# Nanobody design against Darcynin

Target, Darcynin from Pseudomonadota (possibly a single domain): MNTAPETVTLFMLVKANRSWLDASADERQRNIATHLAPLLTQYEGALRLRYFDTEFYSARISDIWIWEAANHAVWQGFTEALRDTPFWNDFFEIKEILQGVEAQHL

Starting binder, a 118-residue nanobody: QVQLVETGGGLVQAGGSLRLSCATSGFTYDNVILGWYRQAPGKERELVASIFNGISIRYADSVKGRFTISRDNAKNTISLEMNSLKPDDTAVYYCNIRNIFNWAEENWGQGTQVTVSS

Modelled complex:
């Protein structure tokens, strides 16, 4: 019997588009406040984000967004909402979404 | 070091008002969600109100129209104005700061008791 929730870790590999690169700091903040922060508040306790800037290491991947979701239903619901925002289809090109499990041994 | 100190709790009659205040220090204002949460005995902690960048504001359905969250950057405070209080609002109220881009950067205050008598 499994009594602990099984979390899902997603590595979203993206390339920033010109619309994001050319945006001012204020424009970026307004878009975060309008589109991203409400979703992160809605999914508090069930979804969290860790963001890495990778532009100095890869020409193909400028950023990695690491998502940790409580389960697949949370991830599905979040991504359905995220797809309606500029973060999914305008500011970034999503190159790949990888799912992994935490390694127990090498 | 991030520090959060809540004040303004107390005992109030139903229909009354309170204003909670959270003094904040030791953090930058970028990319943080600031929030008020509450926990009543025997219940899970729940979001009451949150604010991001002064623009994105969210309220729990149970408090909409009665509570107002605000932020004063000059005073480094977050406030929760609570009007038309009900016995069901009785709880410990907590201030919270969360960095939306780094889940390890989250801090909570010690809490302040609000008791609403009928």
């Amino acid at each position: 019997m499994n009594t602990a929730p099984e979390t899902v870790t997603l590595f979203m590999l993206v390339k920033a588009n010109r619309s994001w690169l050319d945006a001012s700091a204020d424009e970026r903040q307004r878009n975060i406040a309008t589109h991203l922060a409400p979703l992160l508040t809605q999914y508090e306790g069930a979804l969290r984000l860790r963001y890495f800037d990778t532009e100095f290491y890869s020409a193909r991947i400028s950023d990695i967004w690491i998502w940790e979701a409580a389960n697949h239903a949370v991830w599905q619901g979040f991504t359905e909402a995220l797809r309606d925002t500029p973060f999914w289809n305008d500011f970034f090109e999503i190159k790949e979404i990888l799912q992994g499990v935490e390694a127990q041994h090498l | 070091q991030v520090q959060l100190v809540e004040t303004g709790g107390g005992l109030v009659q139903a229909g009354g008002s309170l204003r909670l205040s959270c003094a904040t220090s030791g953090f930058t204002y970028d990319n943080v969600i600031l929030g008020w949460y509450r926990q009543a005995p025997g219940k899970e902690r729940e979001l009451v109100a949150s604010i991001f960048n002064g623009i994105s504001i969210r309220y729990a359905d149970s408090v909409k129209g009665r509570f107002t969250i605000s932020r004063d950057n000059a005073k480094n405070t977050i406030s929760l104005e609570m009007n038309s209080l009900k016995p069901d609002d009785t709880a410990v109220y907590y201030c919270n700061i969360r960095n939306i881009f780094n889940w390890a950067e989250e801090n909570w205050g010690q809490g302040t008791q609000v008791t609403v008598s009928s």

The site on the target comprised a helical stretch from Q29 to Y43, a loop at E44 and G45, and strands spanning L47 to Y51 and I66 to E68. The nanobody's CDR2 initially faced the helical stretch, while CDR3 reached the strands. Residues are numbered sequentially along each chain, not by an antibody scheme. All structures and changes in binding were computed, not measured.

## CDR3 between helix and strands

The first mutant carried F101->Q. The binder's F101 had nestled among target I32, L36, L49, Y51 and W65, its backbone hydrogen-bonded to that of Y51. The replacement was predicted to be severely damaging. No reliable binding arrangement emerged, probably because a polar amide is a poor occupant of such a hydrophobic patch.

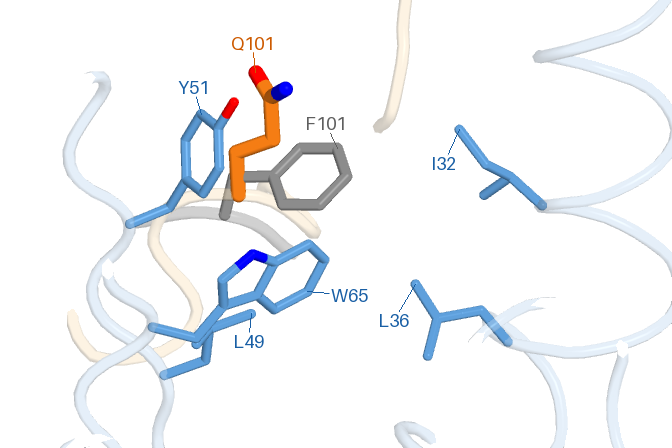
F101->Q with target I32, L36, L49, Y51 and W65, showing the old side chain in gray, the new one in orange and target residues in blue. The close-ups each come from a single predicted structure, whose polar contacts are dashed; the text goes by what most predictions agree on, which may be fewer bonds.

## CDR2 and CDR1 along the helix

I55->G removed a CDR2 side chain that had rested against target A33. The mutant ranked better and became the current lead. G55 made no lasting target contact, but the pose shifted: binder I33, L47 and S56 gained contacts with target L40, E44 and T41, respectively. Binder Y37 lost its packing against target E44, F52 left I32, and S56 gave up its hydrogen bond to A33. Glycine's small size or backbone freedom may have allowed a better overall fit.

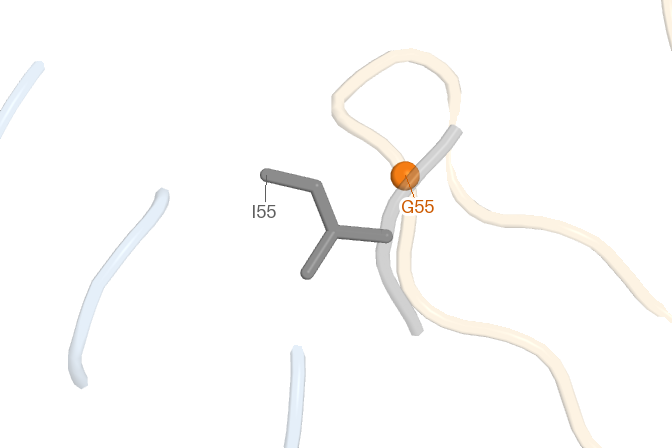
I55->G with the old binder laid onto the new pose and no target residue near enough to draw.

R58->I replaced an arginine that lay against target T41 and Q42 and hydrogen-bonded to the backbone of Q42 and E44. It came out behind the current lead in the prediction. I58 touched target P38 and T41, and the contacts gained with G55 disappeared as some earlier ones returned. A shorter side chain unable to donate hydrogen bonds presumably could not hold the end of the helix.

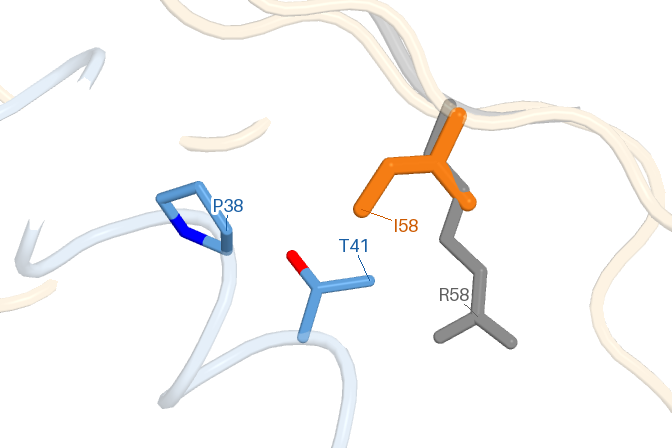
R58->I near target P38 and T41, with the old binder laid onto the new pose.

In CDR1, I33->L altered a residue touching target L40 and E44. The modelled interface deteriorated. L33 contacted only target T41, suggesting that isoleucine's shape mattered as well as its hydrophobicity.

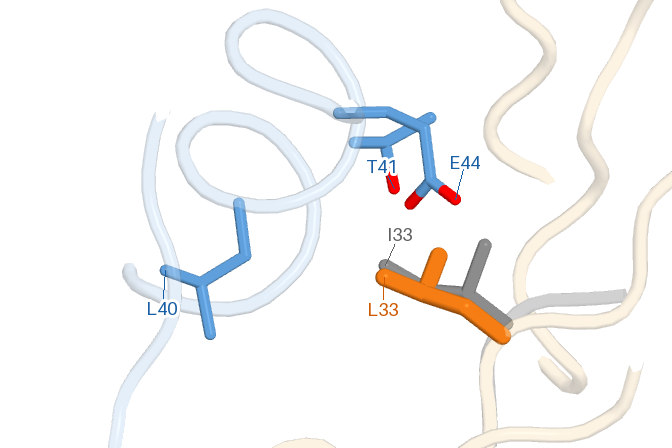
I33->L beside target L40, T41 and E44.

S50->D changed a CDR2 serine that only grazed target T41 and E44. This mutant ranked far worse. D50 brought a negative charge close to target E44, and repulsion was the likely cause. The binder also lost its contacts from N31 to target Q29, I33 to L40 and L47 to E44, although F52 and N53 made new ones.

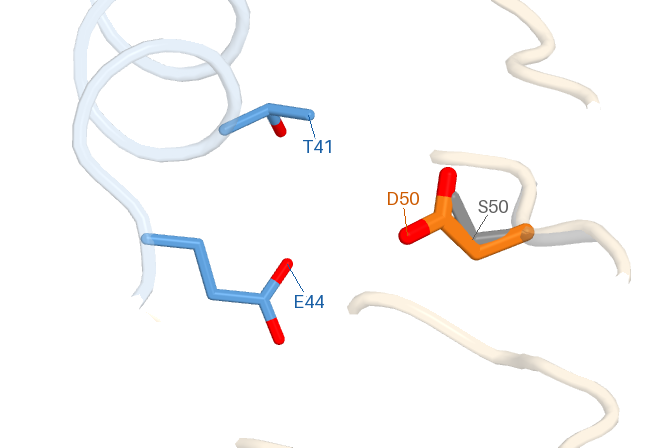
S50->D near target T41 and E44, with the old binder laid onto the new pose.

R58->K returned to the arginine that met target T41 and Q42 and bonded to the backbone of Q42 and E44. The replacement was predicted to be advantageous, and I55->G/R58->K became the current lead. K58 retained the packing and the Q42 hydrogen bond, though not the bond to E44, while binder S50 settled against target E44. Lysine keeps the reach and positive charge that isoleucine lacked, and its slimmer tip may have fitted more easily than arginine's.

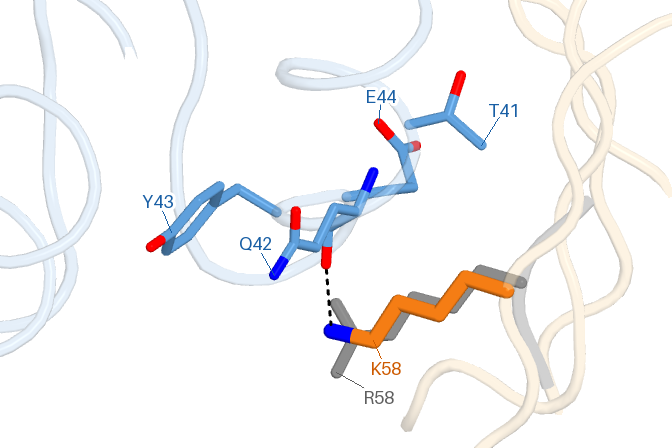
R58->K alongside target T41, Q42, Y43 and E44.

S50->T added a methyl group to the serine now resting against target E44. The mutant ranked worse than the current lead. T50 still touched E44, but binder I33 lost a contact it had by then made with target T41. The extra bulk may have disturbed neighboring packing, although the contacts offered little explanation.

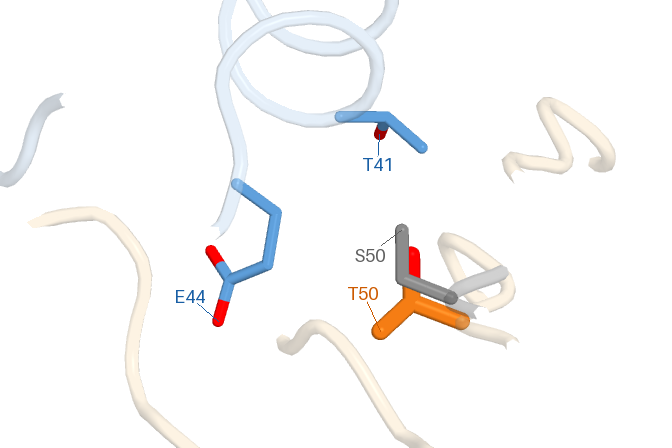
S50->T beside target T41 and E44.

I33->Y put an aromatic ring where the binder's isoleucine had met target L40, T41 and E44. It came out far behind in the prediction. Y33 hydrogen-bonded to the side chain of target T41 and the backbone of A37 and T41, but left E44. Binder S56 and K58 lost their packing against target P38 and Q42, respectively. As with leucine, a change of shape seemed costly here, and new hydrogen bonds did not compensate.

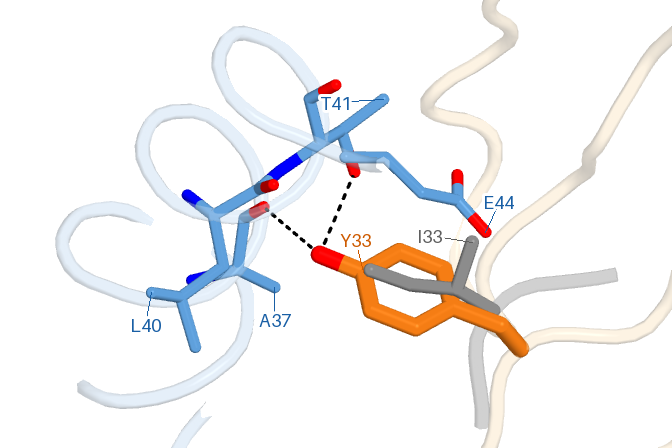
I33->Y with target A37, L40, T41 and E44.

## CDR3 from the helix to the strands

I100->Q replaced a binder residue lying against target L40. The mutant ranked far worse. It could not be placed on the target with confidence, which suggested that L40 needed a nonpolar partner here.

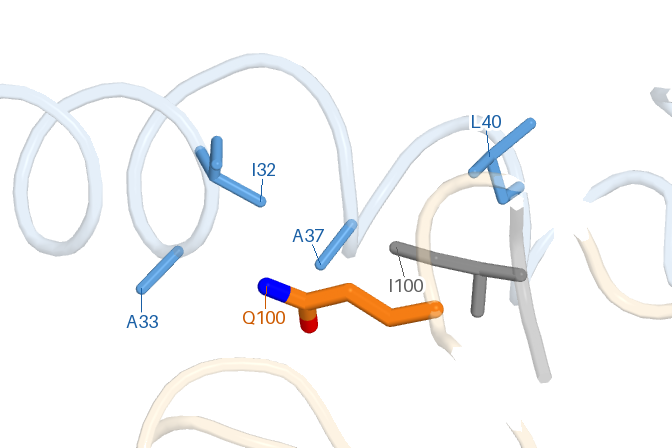
I100->Q near target I32, A33, A37 and L40.

W103->Y reduced a ring system that spread across target R48, L49, R50, I66 and E68, with a backbone hydrogen bond to L49. The modelled interface deteriorated. Y103 preserved that bond and most of the packing but no longer reached I66, and neighboring binder N102 lost its hold on target R50. Tryptophan's broader face probably covered the strands better and steadied the loop.

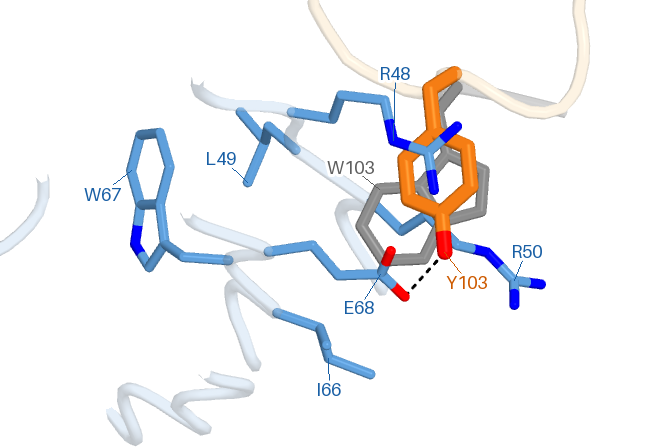
W103->Y against target R48, L49, R50, I66, W67 and E68.

F101->L exchanged the ring that, in the current lead, touched target I32, L36, L49 and Y51 and sat at the backbone pairing with Y51. It was predicted to be tolerated, ranking about the same, and was not carried forward. L101 kept only I32 and L49. Other contacts were rearranged, with gains including binder I100 against target A37 and W103 against W67. Set beside the glutamine mutant, this suggested that hydrophobicity mattered more than aromaticity at this position.

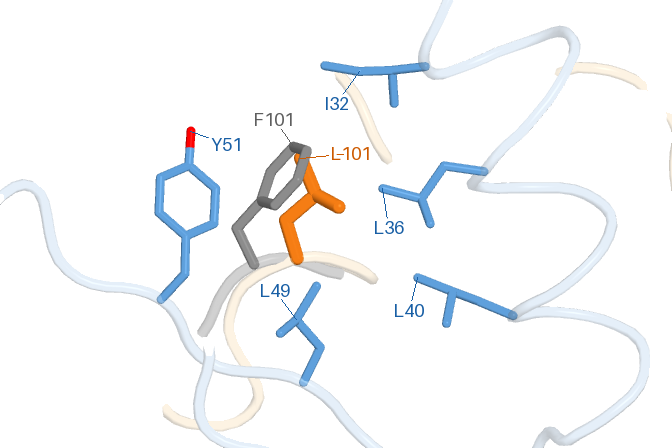
F101->L among target I32, L36, L40, L49 and Y51.

N102->K replaced an asparagine that both leaned against and hydrogen-bonded to target R50. The replacement was predicted to be highly damaging. K102 merely brushed target L49. Lysine cannot accept a hydrogen bond from arginine as asparagine can, and its positive charge was probably unwelcome there.

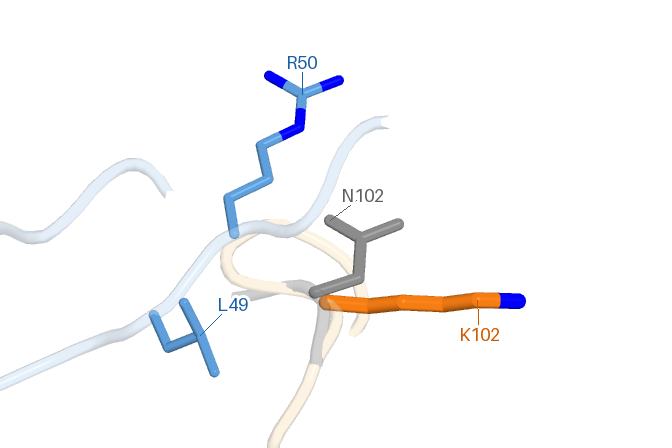
N102->K near target L49 and R50.

## Around the target's E44

R98->Y replaced the CDR3 arginine that formed a salt bridge with target E44 in the current lead. The modelled interface deteriorated sharply. Y98 touched and hydrogen-bonded to E44, but a neutral hydroxyl was apparently no substitute for the charge pair. Further along the loop, binder N102 lost target R50 and W103 lost I66, though F101 regained W65.

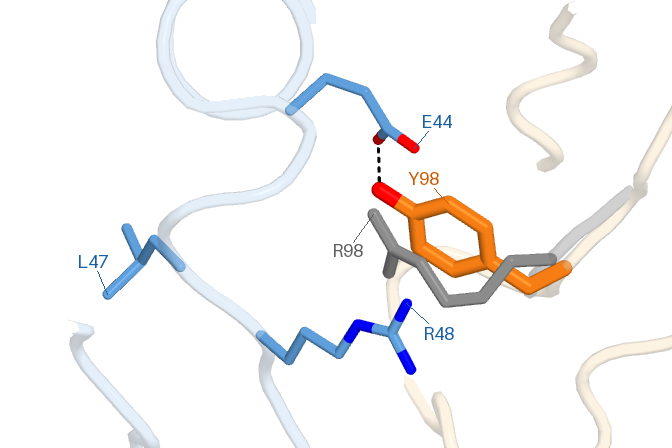
R98->Y with target E44, L47 and R48.

S50->D was tried again, now with K58 present and the binder's serine lying against target E44. The mutant ranked far worse. This time no dependable pose was found, consistent with repulsion between the two carboxylates.

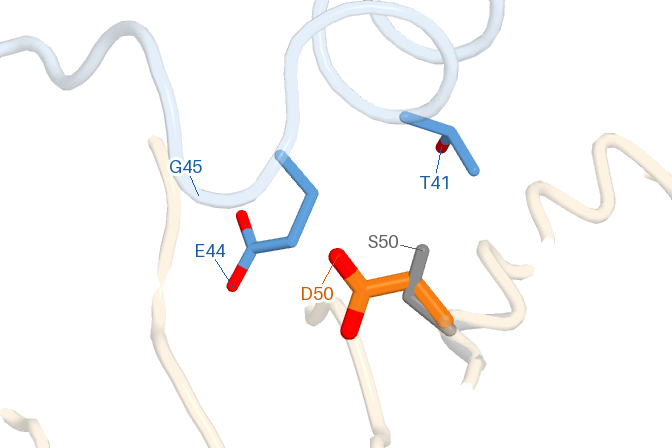
S50->D near target T41, E44 and G45, with the mutant laid onto the earlier design's pose.

## CDR2 over the helix alanines

F52->E placed an acid where the binder's ring had covered target A33 and A37. It came out well behind the current lead in the prediction. E52 touched A37 and P38 but not A33, and binder S56 and N102 lost packing against target T41 and R50, respectively. The nonpolar alanine surface likely offered little to a charged group.

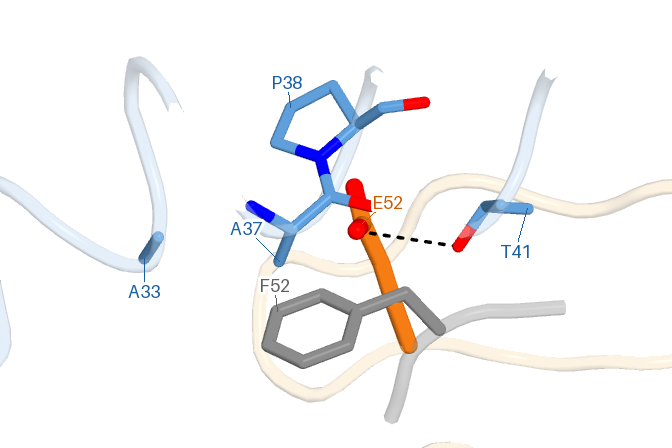
F52->E beside target A33, A37, P38 and T41.

F52->L substituted an aliphatic side chain for the same ring over target A33 and A37. The replacement was predicted to be strongly damaging. L52 met A37, P38 and T41, while binder I33 lost target L40 and K58 lost T41. Both replacements at this position gave up A33, suggesting that the flat ring's reach mattered and hydrophobicity alone was insufficient.

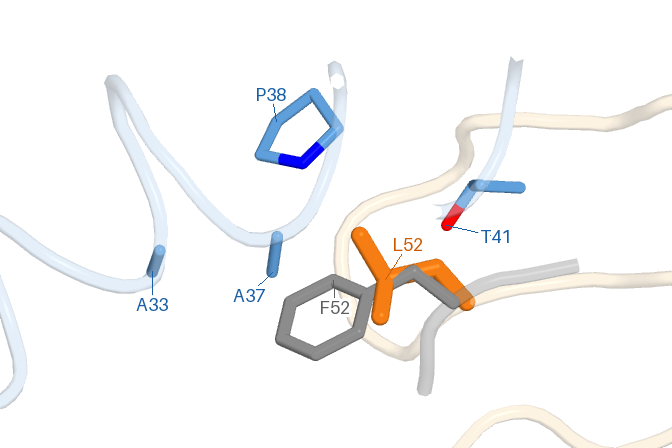
F52->L beside target A33, A37, P38 and T41.

## The resulting design

The best design overall, I55->G/R58->K, ranked far better than the starting nanobody, with moderate confidence in its predicted interface.

Final sequence: QVQLVETGGGLVQAGGSLRLSCATSGFTYDNVILGWYRQAPGKERELVASIFNGGSIKYADSVKGRFTISRDNAKNTISLEMNSLKPDDTAVYYCNIRNIFNWAEENWGQGTQVTVSS

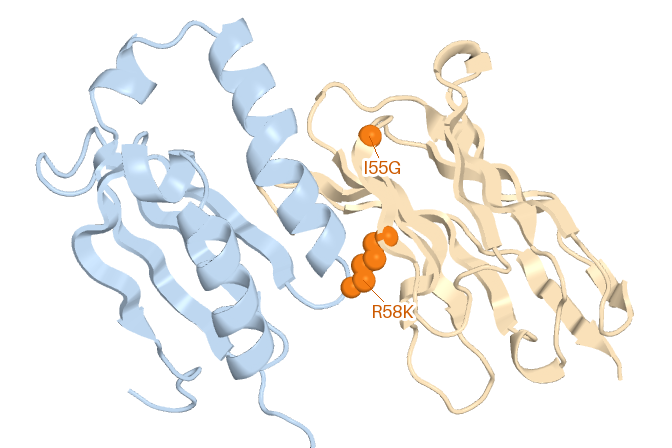
The final complex, with the target in pale blue, the binder in pale orange and side chains differing from the start as orange spheres.

## What the target wants from a binder

In CDR3, the predictions favored a hydrophobic residue at 101, either phenylalanine or leucine, against target I32 and L49, and isoleucine at 100 against L40. They also favored tryptophan at 103 across the strands, asparagine at 102 beside target R50, and arginine at 98 to pair with E44.

Along the helix, they favored the binder's I33 against target L40, T41 and E44, and its F52 ring over A33 and A37. Lysine was preferred at binder position 58 to reach the backbone of target Q42, along with a small serine at 50 and glycine at 55.

The predictions argued most strongly against polar replacements at binder positions 100 and 101, an acid at 50, lysine at 102, tyrosine at 33 or 98, and loss of the ring at 52. Even conservative replacements at 33, 50 and 103 ranked worse, so shape appeared to matter alongside chemistry.